An extended stretch of β-strand poses two chemical problems for a binder: its backbone needs hydrogen-bond partners, and its side chains, some greasy and some charged, need suitable neighbours. Here that surface belongs to the Stage V sporulation protein K-related protein from Mycobacterium.

Target: METHRFDFCFIGAGYEDQVDEFLTVNPGLAGRFNRKLRFESYSPVEIVEIGHRYATPRASQLDDAAREVFLDAVTTIRNYTTPSGQHGIDAMQNGRFARNVIERAEGFRDTRVVAQKRAGQPVSVQDLQIITATDIDAAIRSVCSDNRDMAAIVW

Starting binder: SKFEKVEDKLIKKAKKLARELEEEGKFDEGKMIIWIGSAKKGEFLPPENIVDPPKGFIFLSEPVS

A model of the two together, with the target as the first chain:
């Protein structure tokens, strides 16, 4: 009998109540866990990277200033605690927040570029692709305003 | 070790699947728990004996070879 060797490794991942329910109906597994880890929220850099990865196939690109604004805002949201006691980035749903900000920022960019065209200003291919710091700032504020729990955040 | 390599592989796979579920709006990542378990042959119930997991729950297993 090999006292130090394991033949199987397994992982369960889910909400705590789902996990408890799963173990209740699969009691053979309950005594077999070595470790329990909380799945951590994404870091601000990871959230911004999710946004970048979402924007690229959509032909949208954040300039350096927009990336900095986005990173600073996610950091602020992550450090904020809602009235219900959630961390702000969890209340905004982590990677979903990043996707929502990109979509909203594309709207602000498109409005800005249309206004430029109507004013007789030349519009380059770059103008059609770049999301500016102003676009991102407006998008972040708009997305956060949709969630009442974020109303007290200080930017 | 072989176990640690399999463990790392499964953790990475679980995080990838959790990210995909988050992108689909099916979970709040900040509230997930990951357990890691092990068993010897003869102690582990095969996956076919596992009761179906709840919706959105991830269960993965791998032989240590």
């Amino acid at each position: 009998m090999e006292t130090h060797r394991f033949d199987f490794c397994f992982i369960g991942a889910g909400y705590e109540d789902q996990v408890d329910e799963f173990l209740t109906v699969n009691p053979g597994l309950a005594g077999r866990f070595n470790r329990k880890l909380r799945f951590e929220s994404y870091s601000p850099v990871e959230i911004v990277e999710i946004g970048h990865r979402y924007a690229t196939p959509r032909a949208s690109q954040l300039d350096d200033a927009a990336r900095e604004v986005f990173l600073d805002a996610v950091t602020t949201i992550r450090n904020y605690t809602t009235p219900s006691g959630q961390h702000g980035i969890d209340a905004m749903q982590n990677g979903r927040f990043a996707r929502n900000v990109i979509e909203r920022a594309e709207g602000f960019r498109d409005t800005r570029v249309v206004a430029q065209k109507r004013a007789g200003q030349p519009v380059s291919v770059q103008d059609l692709q770049i999301i500016t710091a102003t676009d991102i700032d407006a998008a972040i504020r708009s997305v956060c305003s949709d969630n009442r729990d974020m109303a007290a955040i200080v930017w | 070790s072989k176990f640690e390599k399999v463990e790392d592989k499964l953790i990475k796979k679980a995080k990838k699947l959790a990210r995909e579920l988050e992108e689909e709006g099916k979970f709040d990542e900040g509230k997930m728990i990951i357990w890691i378990g092990s068993a010897k042959k003869g102690e582990f119930l095969p996956p076919e004996n596992i009761v179906d997991p709840p919706k959105g729950f991830i269960f993965l297993s791998e032989p240590v070879s």

The binder's first and third strands flank target residues D7 to G14, while its helix runs from target C9 toward Y42. All structures and effects here are computed predictions, plausible but untested. Each mutant is built on the baseline, the best design so far.

## Mutant 1: F44Y, P63E

Binder loop residue F44 lies against target F8, F10 and L29; P63, in the third strand, touches target F8. With F44Y and P63E, the modelled binder appears to bind more tightly, and both mutations enter the baseline. Y44 now meets target G28, L29 and R32, while E63 stays on target F8. Glutamate may suit a strand better than proline, but either mutation could be responsible.

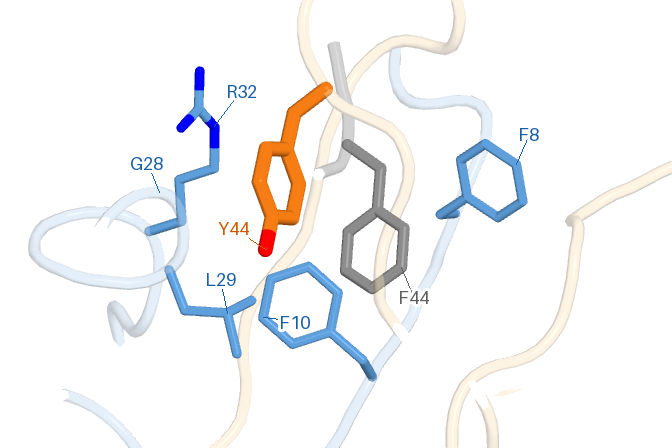
F44Y beside target F8, F10, G28, L29 and R32, with the old side chain gray, the new orange and target residues blue. These views use one predicted model apiece and draw its polar contacts as dashes; the text counts only contacts that most of the models share.

## Mutant 2: R19L, F57L

On the binder's helix, R19 pairs with target E46; third-strand F57 covers target Q18, V19 and F22. This variant is predicted to keep the baseline's affinity, and is not adopted. L19 contacts target Y42, E46 and I50, and L57 retains target V19 and F22. New packing may offset the lost salt bridge.

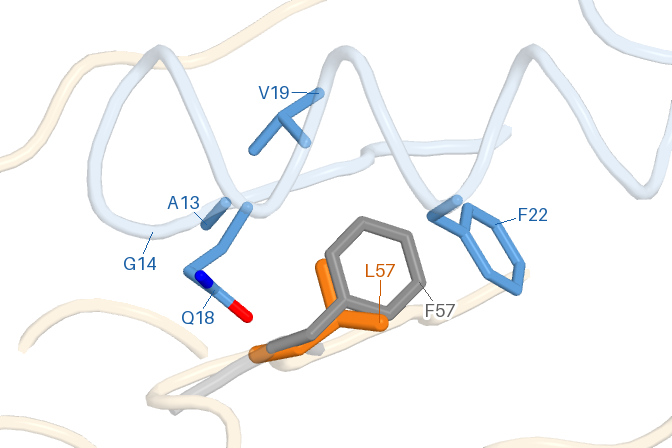
F57L beside target Q18, V19 and F22.

## Mutant 3: E7D, I58V

Binder helix residue E7 touches target C9 and pairs with target R35; third-strand I58 shares a backbone hydrogen bond with target A13. Owing to these mutations, the predicted complex weakens greatly. No reliable pose emerges to explain why, though the shorter aspartate might fail to reach the arginine.

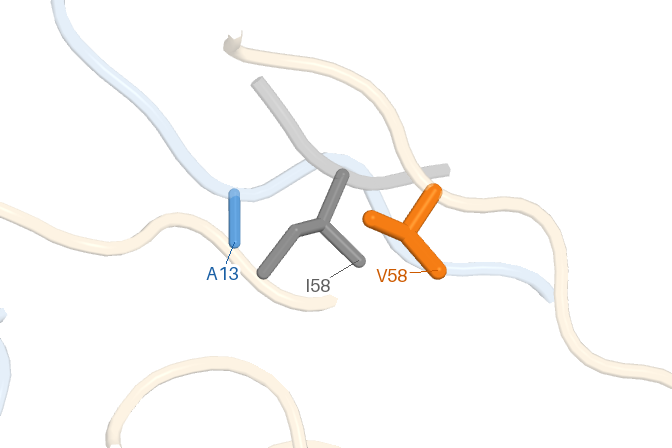
I58V near target A13, overlaid on the baseline's pose.

## Mutant 4: K41L, L60Y

Binder loop residue K41 contacts target D7 and F8, and third-strand L60 lies alongside target I11. K41L with L60Y: a worse predicted binder. Both positions keep their contacts, but binder residues 45 to 47 lose their hold on target F8 and L29, so the cost may be indirect.

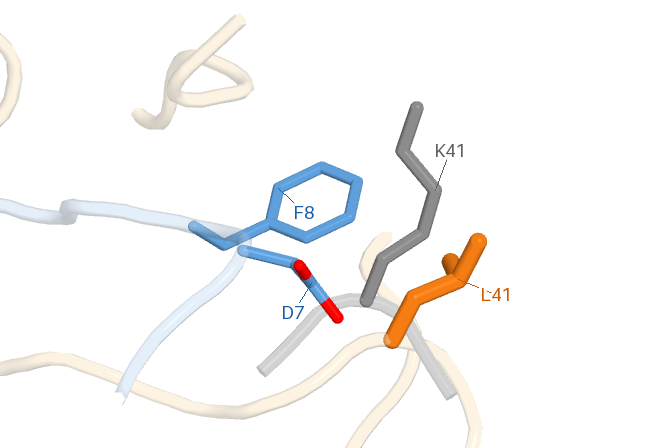
K41L beside target D7 and F8.

## Mutant 5: A39S, Y44F

In the binder's first strand, A39 hydrogen-bonds to the backbone of target D7 and F8; Y44 touches target G28, L29 and R32. With A39S and Y44F, the modelled binder appears to bind just as tightly, and the baseline stands. Those contacts all persist, suggesting that the tyrosine hydroxyl is dispensable.

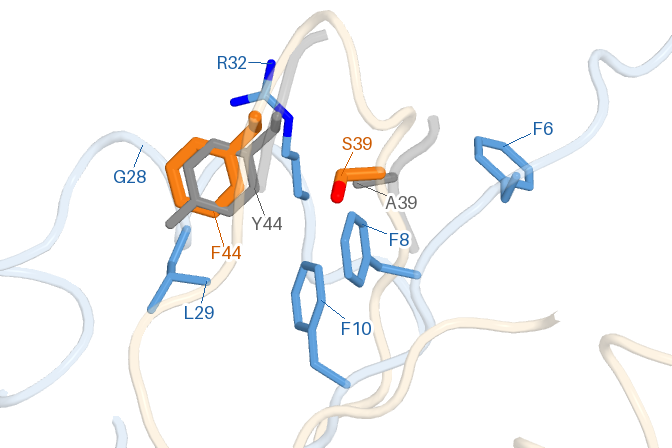
Y44F and A39S among target F8, G28, L29 and R32.

## Mutant 6: G25E, F57M

Binder loop residue G25 grazes target R99, while F57 covers target Q18, V19 and F22. The variant is expected to match the baseline's affinity, and is set aside. E25 finds no lasting partner. M57 keeps the ring's contacts, so aromaticity seems unnecessary here.

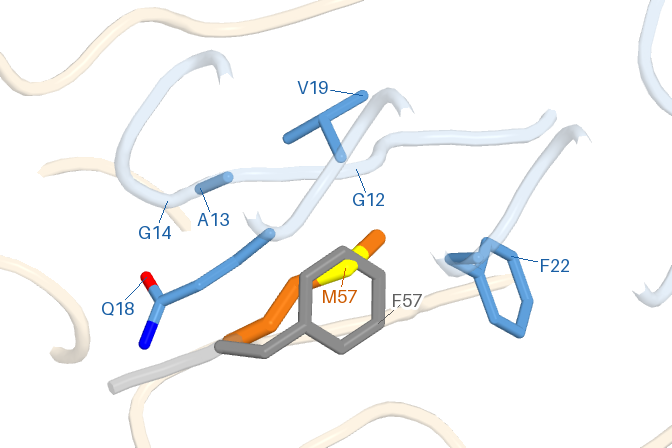
F57M beside target Q18, V19 and F22.

## Mutant 7: E7D, I33T

Binder E7 pairs with target R35, and first-strand I33 rests against target K36 and R38. Owing to E7D and I33T, the computed complex weakens. Its pose is too uncertain to read. E7D has now appeared in two losing mutants, which implicates it without isolating it.

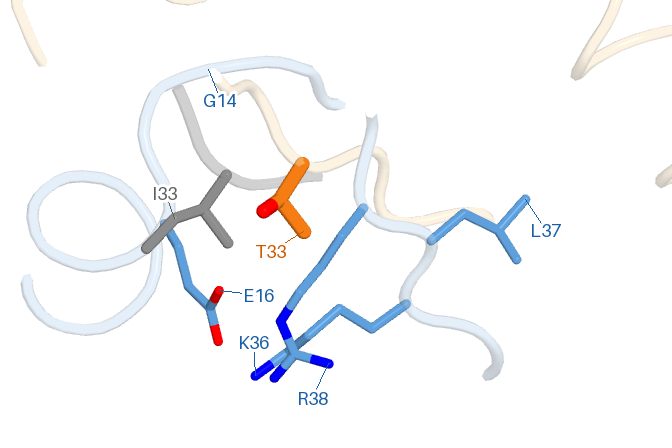
I33T beside target G14, K36 and R38.

## Mutant 8: E7Q, R19F

Binder E7 and R19 form salt bridges with target R35 and E46, respectively. E7Q with R19F: no change in predicted binding, or in the baseline. Q7 hydrogen-bonds to target R35, suggesting that reach matters more than charge. F19 spreads over target Y42, E46, E49 and I50, perhaps compensating for its lost ion pair.

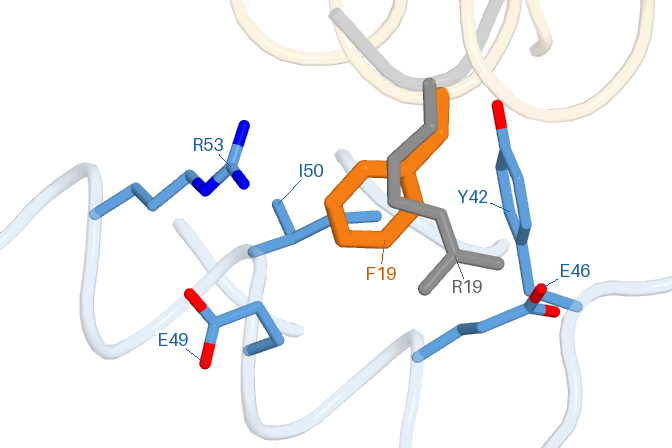
R19F among target Y42, E46, E49 and I50.

## Mutant 9: L10F, E23D

On the binder's helix, L10 nestles against target C9 and I11, and E23 pairs with target R53. With L10F and E23D, the binder is predicted to bind less tightly. It cannot be placed reliably, so crowding by the ring and a broken salt bridge remain guesses.

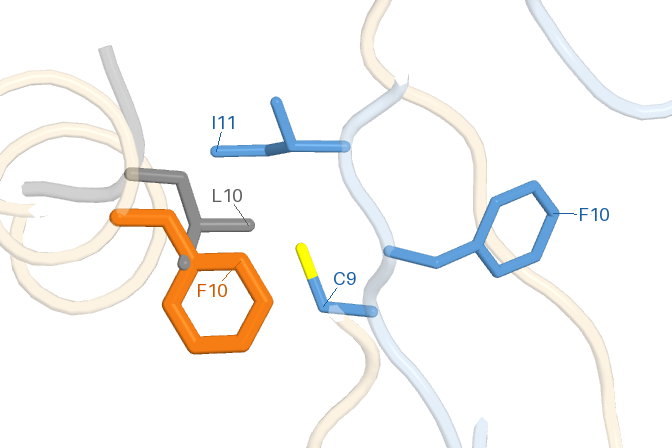
L10F beside target C9, F10 and I11.

## Mutant 10: R19Y, E29I

Binder R19 pairs with target E46; loop residue E29 touches target F39 and Y42, hydrogen-bonding to the latter. This variant is predicted to gain affinity, and becomes the baseline. Both new side chains meet target F39 and Y42. Y19 also hydrogen-bonds to the backbone of target E40, and I29 reaches target N94. Together they probably give the target's rings a more hydrophobic cover.

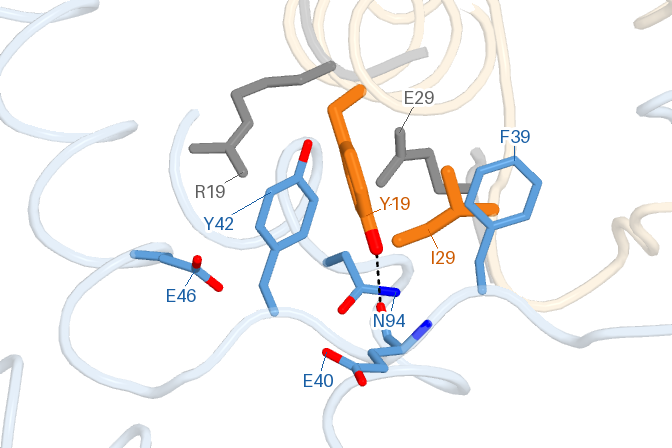
E29I and R19Y around target F39, E40, Y42 and N94.

## Mutant 11: A39P, E63Q

Binder A39 makes backbone hydrogen bonds with target D7 and F8, and E63 leans on that same F8. Owing to these mutations, the modelled complex weakens. Q63 touches target F6 and F8, while P39 stays in contact but loses the backbone bonds. Proline lacks an amide hydrogen, making it the likelier culprit.

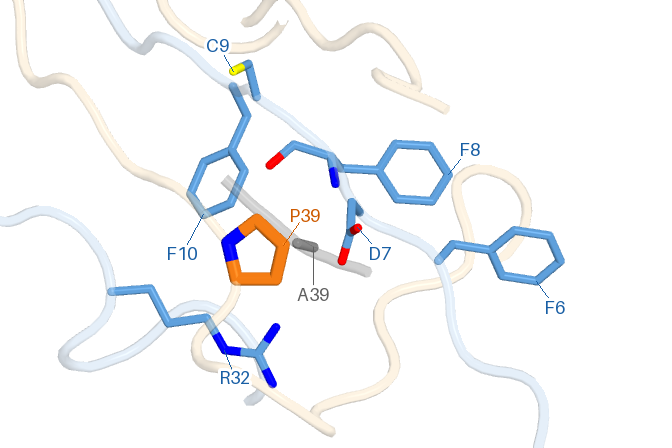
A39P beside target D7, F8 and F10.

## Mutant 12: F3Y, F57L

Early in the binder's helix, F3 touches target F6 and C9; F57 covers target Q18, V19 and F22. F3Y with F57L: no change in computed binding, so the baseline stays. Y3 keeps its partners, and L57 again holds target V19 and F22, which apparently suffices.

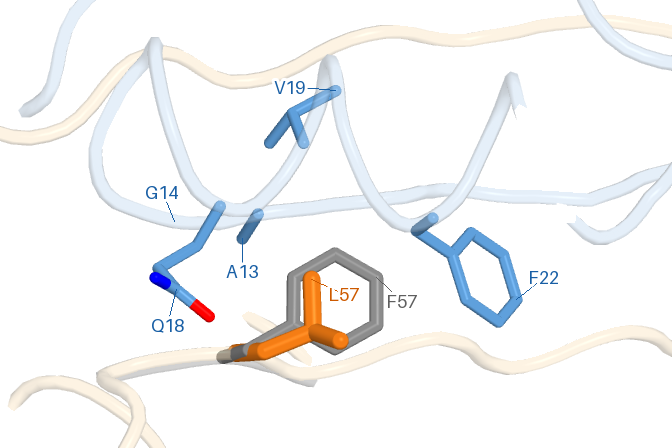
F57L near target Q18, V19 and F22.

## Mutant 13: Y19L, I58K

Binder Y19 engages target F39, E40 and Y42, and I58 pairs with the backbone of target A13. With Y19L and I58K, the modelled binder appears to bind less tightly. K58 preserves the pairing. L19 touches target Y42 and I50 but gives up target F39 and the E40 hydrogen bond, plausibly explaining the loss.

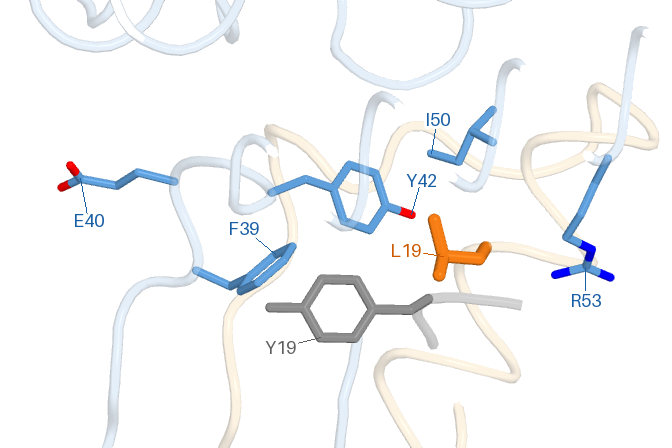
Y19L among target F39, E40, Y42 and I50.

## Mutant 14: Y19W, K55M

Binder Y19 spans target F39, E40 and Y42, while loop residue K55 touches target Q18. The variant is expected to lose affinity. M55 keeps its contact, but W19 retains only packing against target Y42. A larger ring seems a poor substitute for tyrosine's fit and hydroxyl.

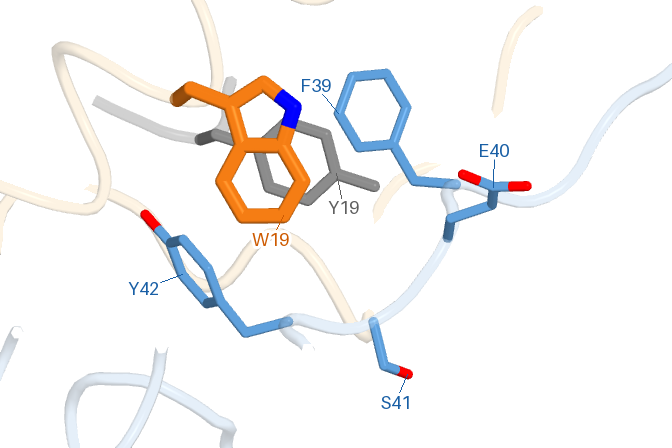
Y19W beside target F39, E40 and Y42.

## Mutant 15: I34D, L45I

In the binder's first strand, I34 sits among target I11, L37 and F39; loop residue L45 touches target F8. Owing to these mutations, the predicted complex weakens sharply, leaving no trustworthy pose. Burying a carboxylate among hydrophobic side chains is the probable cost, though L45I may contribute.

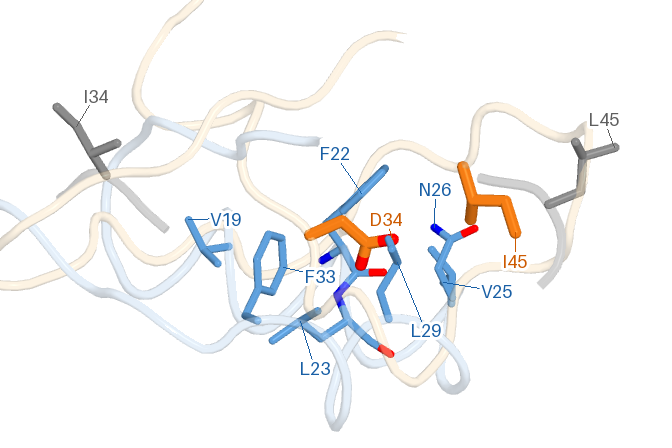
I34D and L45I overlaid on the baseline's pose, with target V19, F22, L29 and F33.

## Mutant 16: I34F, E43R

Binder I34 contacts target I11, L37 and F39, and loop residue E43 just brushes target R32. I34F with E43R: a worse binder in prediction. F34 keeps its partners and adds target A13, while R43 brings positive charge near target R32. Repulsion, the ring's bulk or both could be responsible.

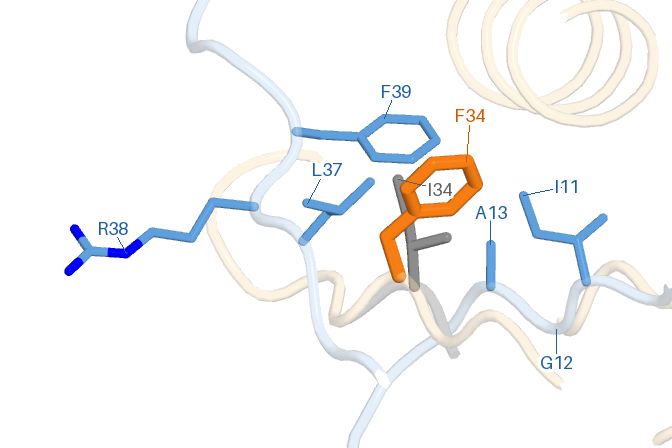
I34F among target I11, A13, L37 and F39.

## Mutant 17: E22D, I33D

Binder helix residue E22 hydrogen-bonds to target Y42 and G95; I33 here touches target E16, V19 and R38. With E22D and I33D, the modelled binder appears to bind more tightly, and both are kept. D22 preserves its bonds, while D33 forms salt bridges with target K36 and R38. That charge match is the likelier source of the gain, though it is not tested alone.

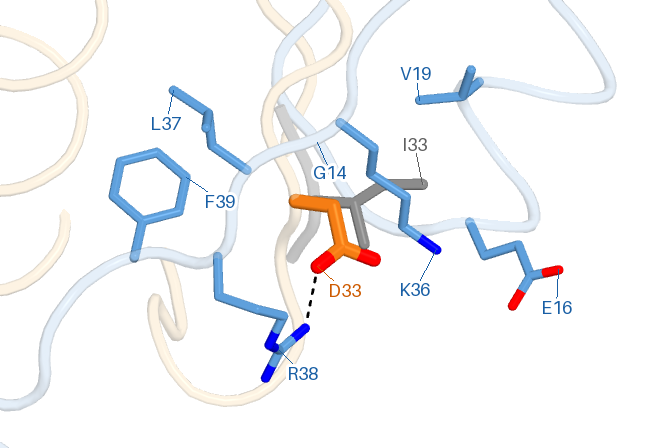
I33D beside target E16, K36 and R38.

## What the target wants

Mutant 17 is the best design, predicted to bind far better than the start. It carries R19Y, E22D, E29I, I33D, F44Y and P63E.

Final binder: SKFEKVEDKLIKKAKKLAYELDEEGKFDIGKMDIWIGSAKKGEYLPPENIVDPPKGFIFLSEEVS

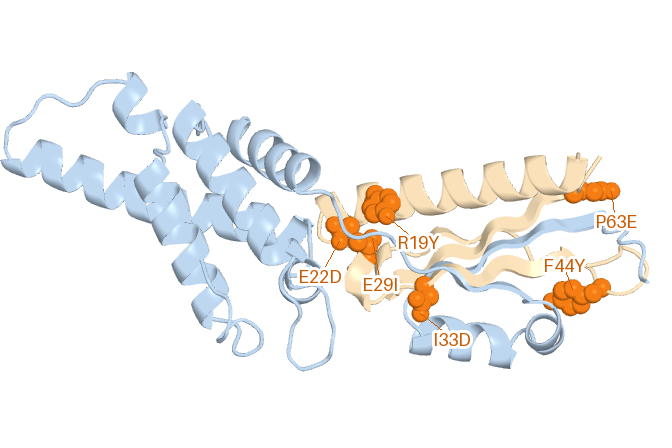
The final complex, with the target pale blue, the binder pale orange and side chains that differ from the start as orange spheres.

The predictions favor intact backbone pairing along binder residues 33 to 39 and 56 to 64, supported by hydrophobic L10 and I34. They favor tyrosine at 19 together with isoleucine at 29 over target F39 and Y42, aspartate at 33 facing target K36 and R38, and glutamate or glutamine at 7 to reach target R35. Binder position 57 accepts phenylalanine, leucine or methionine, while 3 and 44 take phenylalanine or tyrosine.

Since the mutations come in pairs, individual blame is an inference. Still, the predictions argue against proline at binder position 39, charge or extra bulk at 34, aspartate at 7, trading Y19 for leucine or tryptophan, and positive charge beside target R32.